# Design review: a nanobody against Bacillales thioredoxin

Target, thioredoxin from Bacillales: MEAVTTLTALQDRIADSDQLLVYVSHPTCSVCHSLKPQVEEMLTEFPDIEAVAIDSDQVPEIAGAYSIFTVPVVLFFLDGRETLRRARFVPIGELTHQLERLQEMRG

Starting nanobody, numbered sequentially along the chain: EVQLVESGGGLVQPGGSLTLSCAASGFTIRTSHMAWYRQAPGKKRELVAFITTSSRTAYMDSVKGRFTISRDNAKNSVYLQMNSLRAEDTAVYYCAAFDVVDGSESWGQGTLVTVSS

A model of the two together, with the target as the first chain:
Amino acid sequence: MEAVTTLTALQDRIADSDQLLVYVSHPTCSVCHSLKPQVEEMLTEFPDIEAVAIDSDQVPEIAGAYSIFTVPVVLFFLDGRETLRRARFVPIGELTHQLERLQEMRG
Amino acid sequence: EVQLVESGGGLVQPGGSLTLSCAASGFTIRTSHMAWYRQAPGKKRELVAFITTSSRTAYMDSVKGRFTISRDNAKNSVYLQMNSLRAEDTAVYYCAAFDVVDGSESWGQGTLVTVSS
């Protein structure tokens, strides 16, 4: 999962990607460390979804721009628009199902 | 037992300065991102300033260069230095803590800042 280190870079990826998952974490978040490999494994089932990781400590501006104040957060952007947001408790089975439904809705 | 208590609000003239303080008790702010929010009458609560656990900061555009957020983990406190105050800065200011280990959030009860000539 590619790391993004600035707000501008994140916004560029959101604008440039058809489907983008954004994984927001923090170095001291133990739940984030255990969840990230599960998200990466899940993404092998969705080859058309691009994914980026962002550190909430490194990029404090996401608090204002995307209302992200704690971790973990998973965002999904479809054609540049936020369509899914999961925070703190992210059961991977539910996330997988939600992504499958959003892809079906595209058509 | 967990509390955030804001202080330092008051009436100030345009162009003036105030320092807001936020003291935490019942928990340590060391593992929290800290923030100041404000809410003016009839408006939505908005993020003013944000400071991470490692003291990296972000500000809303209208306060950049005028406001400074800081933290003192040893005193378990967060501050907002407000300079060059304007009438549109009038609001109730709230301190918030967002713990990055357990995901908990805490809010203060607010302190009123009135900027009026």

All structures and binding effects described here were computed, not measured, and should be read as predictions.

## The loops around target Asp57

The first candidate was H33F+T52I. The binder's His33, in CDR1, hydrogen-bonded to target Ser56 and lay against Asp57, while its Thr52, in CDR2, hydrogen-bonded to target Asp57 and touched Pro60. Predicted binding went down sharply from the starting design, which remained the reference. No reliable complex emerged. Both substitutions removed side-chain hydrogen bonding, a plausible cost that could not be assigned to either alone.

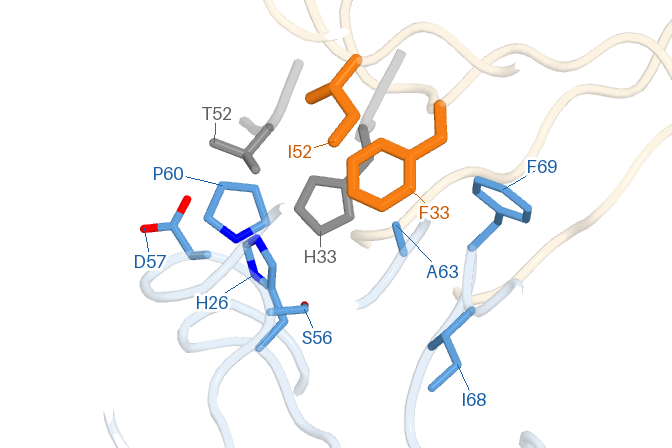
H33F+T52I near target Ser56, Asp57 and Pro60, with old side chains gray, new ones orange and target residues blue. These views use one predicted model apiece and draw its polar contacts as dashes; the description keeps to bonds found in a majority of the models.

T52N+V100S changed the same threonine along with CDR3's Val100, which rested on target His26. Under this pair, predicted binding was far worse, and the binder's placement was uncertain. Asparagine may have lacked the geometry for threonine's hydrogen bond, or serine the nonpolar surface that valine offered.

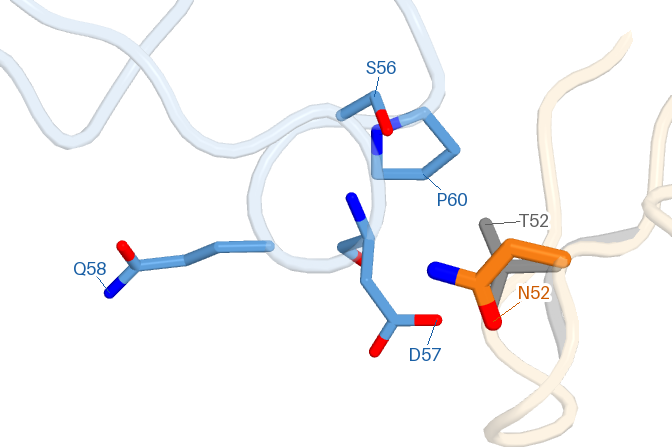
T52N laid onto the reference pose, beside target Asp57 and Pro60.

T52Y alone replaced the threonine that met target Asp57 and Pro60. Calculations indicated that it strongly disfavored complex formation. They yielded no dependable contacts, but a tyrosine ring was probably too large for a site that suited a short hydroxyl-bearing residue.

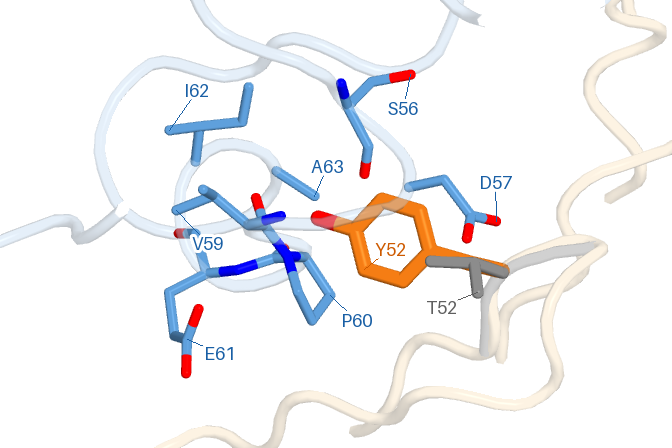
T52Y laid onto the reference pose, among target Asp57, Pro60 and Ala63.

H33M+D99N altered the histidine bonded to target Ser56 and the CDR3 aspartate whose backbone bonded to target Thr70. Modelled binding deteriorated greatly versus the reference, leaving no trustworthy pose. Methionine could not replace histidine's hydrogen bond, and asparagine removed a negative charge; either might have mattered.

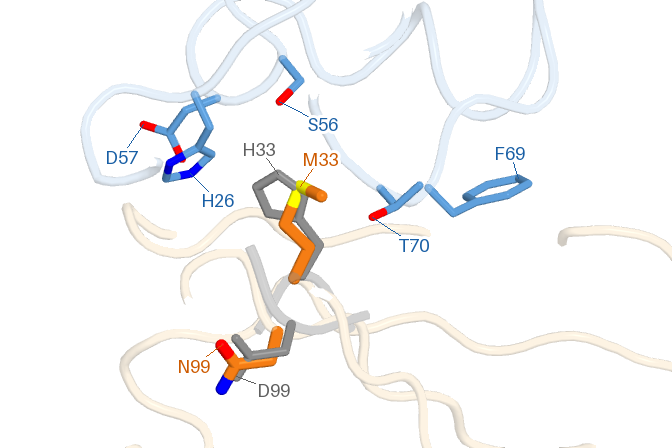
H33M+D99N with target Ser56, Asp57 and Thr70.

## CDR3 and the CDR2 contacts at target Pro60

G103H added a side chain where a CDR3 glycine had bonded through its backbone to target Arg88. The predicted direction for binding was upward, and this candidate became the reference. His103 lay against target Val31 and hydrogen-bonded to the backbone of target Val71. These contacts apparently outweighed the Arg88 bond, which was no longer seen.

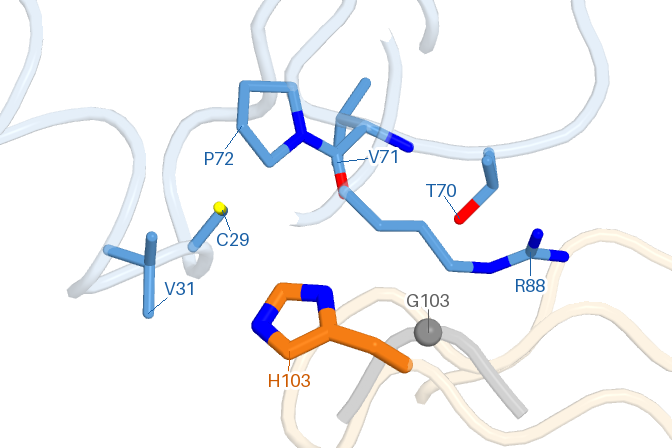
G103H with target Val31, Val71 and Arg88.

R56K exchanged the CDR2 arginine lying across target Gln58 and Pro60. Predicted binding stayed about level, and the substitution was not kept. Lysine touched the same two residues, suggesting that one long, flexible, positive side chain could stand in for the other.

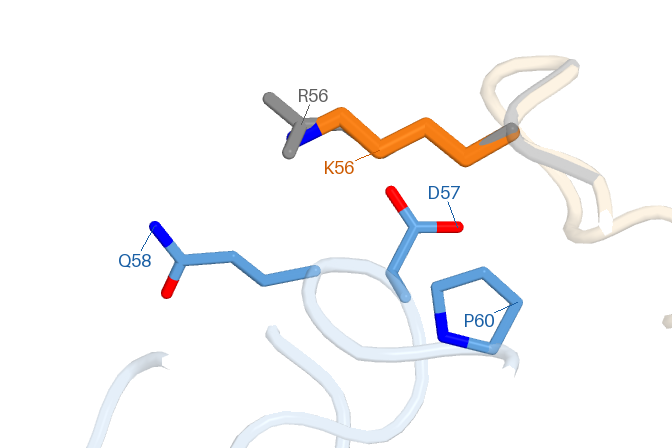
R56K with target Asp57, Gln58 and Pro60.

T52Y was then made with His103 in place, again removing the threonine bonded to target Asp57. Computed binding was far worse, with no settled pose. The CDR3 gain evidently could not offset the likely crowding and the loss of threonine's hydroxyl.

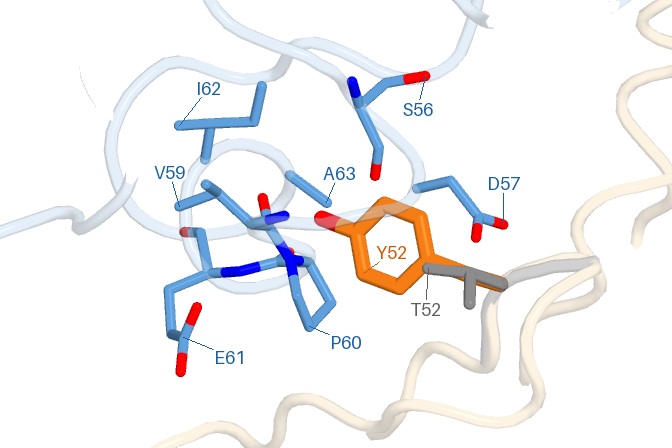
T52Y superimposed on the reference pose, near target Ser56, Asp57 and Pro60.

R56K+F98H combined the lysine over target Gln58 and Pro60 with a change to CDR3's Phe98, which touched target Phe69. Calculations indicated that the pair favored complex formation, and both substitutions entered the reference. Each new residue kept its predecessor's partners, so the contacts did not explain the gain. Because R56K alone had been neutral, the smaller, more polar ring of His98 was the likelier source, though it may have depended on the lysine.

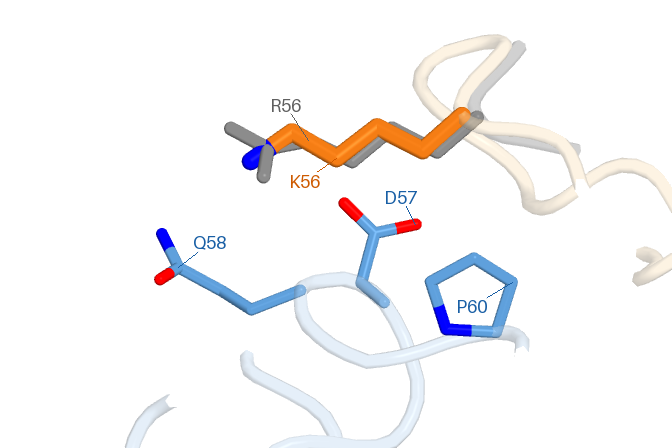
The R56K substitution of this pair, beside target Gln58 and Pro60.

K56I replaced the newly adopted lysine on target Gln58 and Pro60. Predicted binding deteriorated steeply versus the reference, and the binder could not be placed reliably. Isoleucine is shorter, branched and uncharged, so the site seemed to need the reach, flexibility or charge that arginine and lysine shared.

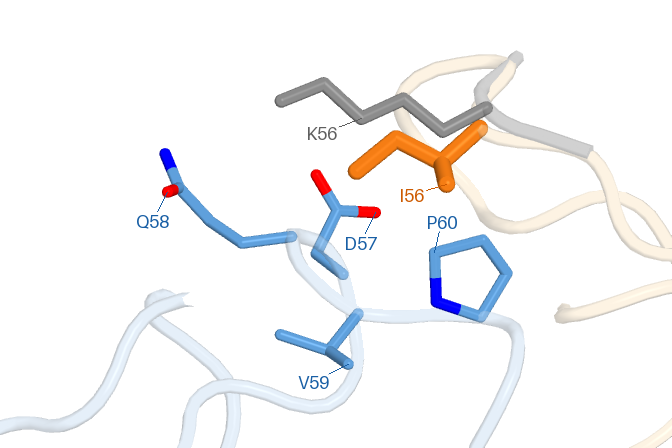
K56I laid onto the reference pose, near target Gln58 and Pro60.

K56W+H98Y put large aromatics in place of that lysine and of the histidine touching target Phe69. The computed direction for binding was sharply downward, without a credible pose. Tryptophan removed the positive charge and tyrosine exceeded both rings accepted at binder position 98, but their effects could not be separated.

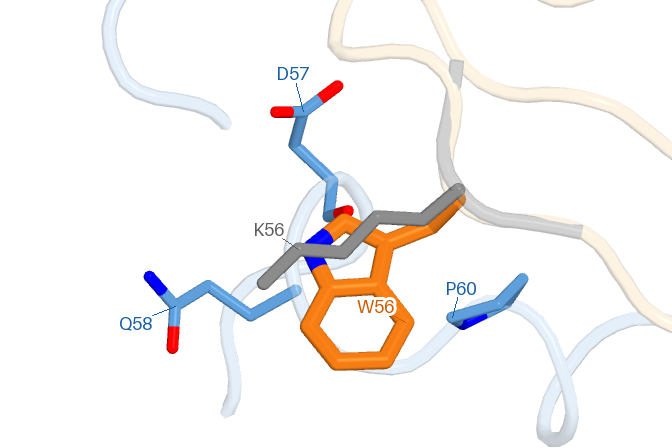
K56W laid onto the reference pose, near target Asp57, Gln58 and Pro60.

## CDR3 beside target Val71

V100N changed a valine that by then contacted both His26 and Val71 of the target. Predicted binding went down a long way. No reliable structure showed why, but a polar amide was probably a poor replacement for compact nonpolar packing, a reading consistent with the earlier pair containing V100S.

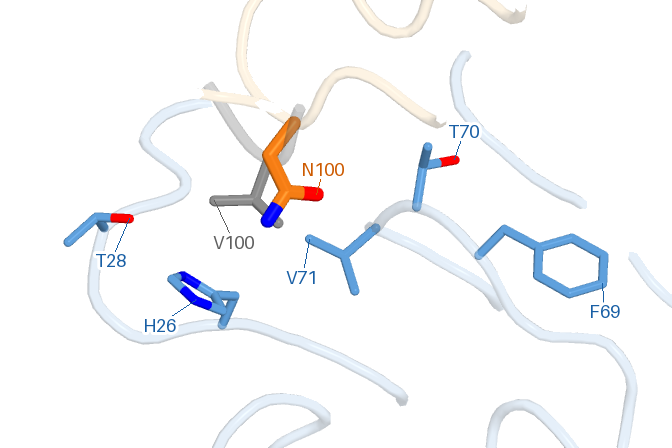
V100N with target His26, Thr70 and Val71.

H103N replaced the histidine that bonded to the backbone of target Val71 and, in this reference, leaned on target Arg88. Under H103N, modelled binding was much worse and the pose was unresolved. Asparagine can also form hydrogen bonds, so the ring's reach or flat packing surface probably mattered.

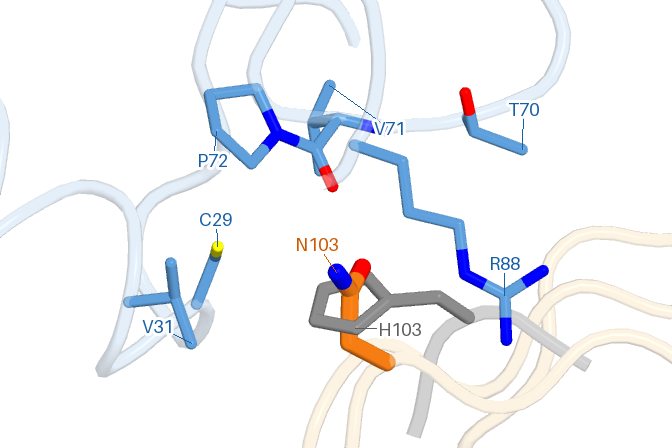
H103N with target Val31, Val71 and Arg88.

## The CDR2 face and the edge of CDR3

A58M lengthened the CDR2 alanine seated against target Pro60 and Glu61. Calculations indicated that it heavily disfavored complex formation, and they gave no convincing arrangement. The chains may have approached too closely here to admit much more than a methyl group.

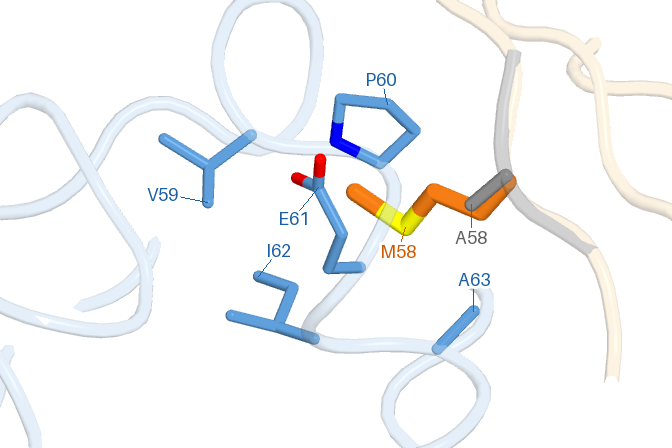
A58M laid onto the reference pose, against target Pro60 and Glu61.

T53V swapped a hydroxyl for a methyl in CDR2. Thr53 had touched target His26, hydrogen-bonded to target His26 and Asp57, and also bonded to Asp57 through its backbone. Predicted binding deteriorated severely versus the reference. Valine still touched His26, but the hydrogen bonds were gone, including the one from the backbone. Since the two side chains have nearly the same shape, the hydroxyl was very likely what counted.

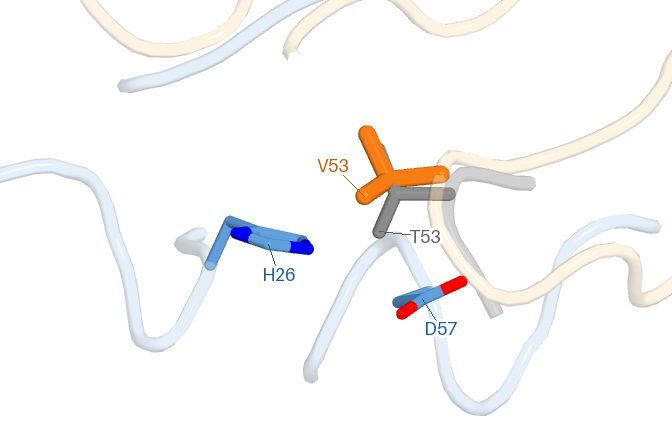
T53V with target His26 and Asp57.

F50M+K56Y changed the CDR2 phenylalanine spanning target Pro60, Ala63 and Phe69, together with the lysine on target Gln58 and Pro60. Expected binding moved far downward, and no dependable complex was found. Losing the broad ring at binder position 50, the flexible cation at 56, or both could have accounted for it.

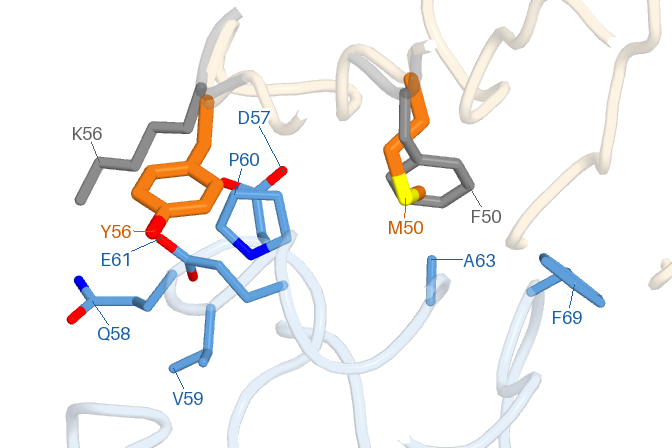
F50M+K56Y laid onto the reference pose, with target Gln58, Pro60, Ala63 and Phe69.

A58R placed a positive residue where alanine had met target Pro60 and Glu61. Predicted binding dropped steeply, leaving the placement uncertain. A salt bridge to Glu61 was conceivable, but as with methionine, the side chain probably had too little room.

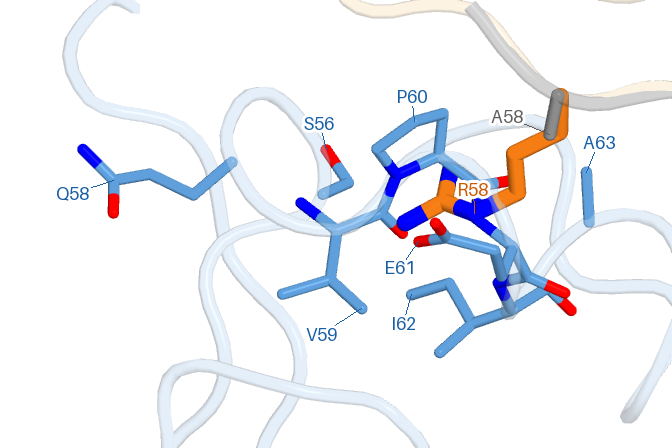
A58R superimposed on the reference pose, near target Pro60 and Glu61.

V101H altered a CDR3 valine that only grazed target Thr28. Under V101H, computed binding was far worse, with no reliable pose. So slight a contact did not explain the loss, although a change in loop shape was possible.

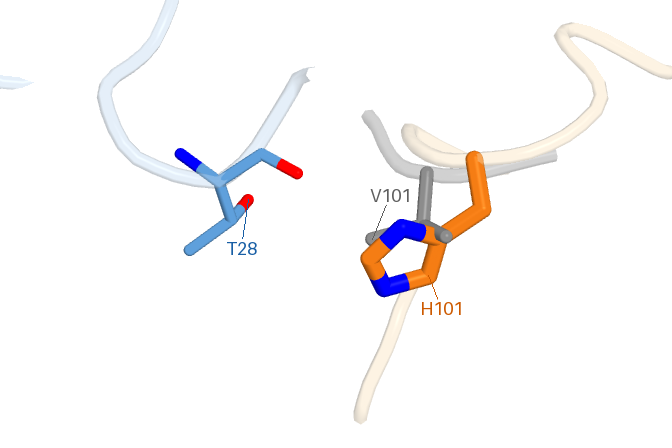
V101H beside target Thr28.

## The whole interface

The best design carried R56K+F98H+G103H. It was predicted to bind far better than the start, with moderate confidence in its modelled interface.

Final nanobody: EVQLVESGGGLVQPGGSLTLSCAASGFTIRTSHMAWYRQAPGKKRELVAFITTSSKTAYMDSVKGRFTISRDNAKNSVYLQMNSLRAEDTAVYYCAAHDVVDHSESWGQGTLVTVSS

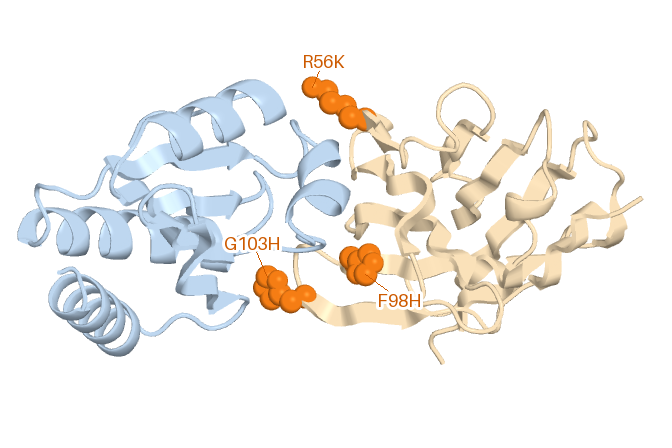
The final complex, with the target pale blue, the binder pale orange and side chains that differ from the start as orange spheres.

The predictions favored a polar cluster around target Asp57, supplied by the binder's Thr52, Thr53 and Ser54, with its His33 bonding to target Ser56. The case for a small hydroxyl-bearing side chain was clearest at position 53. Beside that cluster, target Pro60, Ala63 and Phe69 formed a nonpolar patch covered by the binder's Phe50 and Ala58 and by its framework Tyr37 and Leu47. Ser54 and those framework residues were never varied, while His33, Phe50 and Asp99 changed only in pairs, so their individual requirements remained open.

Elsewhere on the binder, the predictions favored lysine or arginine at 56, histidine at 98 alongside Lys56, valines at 100 and 101, and a histidine at 103 able to reach the backbone of target Val71. They argued against bulk at 52 or 58, loss of the hydroxyl at 53, branched or aromatic neutral residues at 56, polar replacements for those CDR3 valines, and a shorter amide at 103.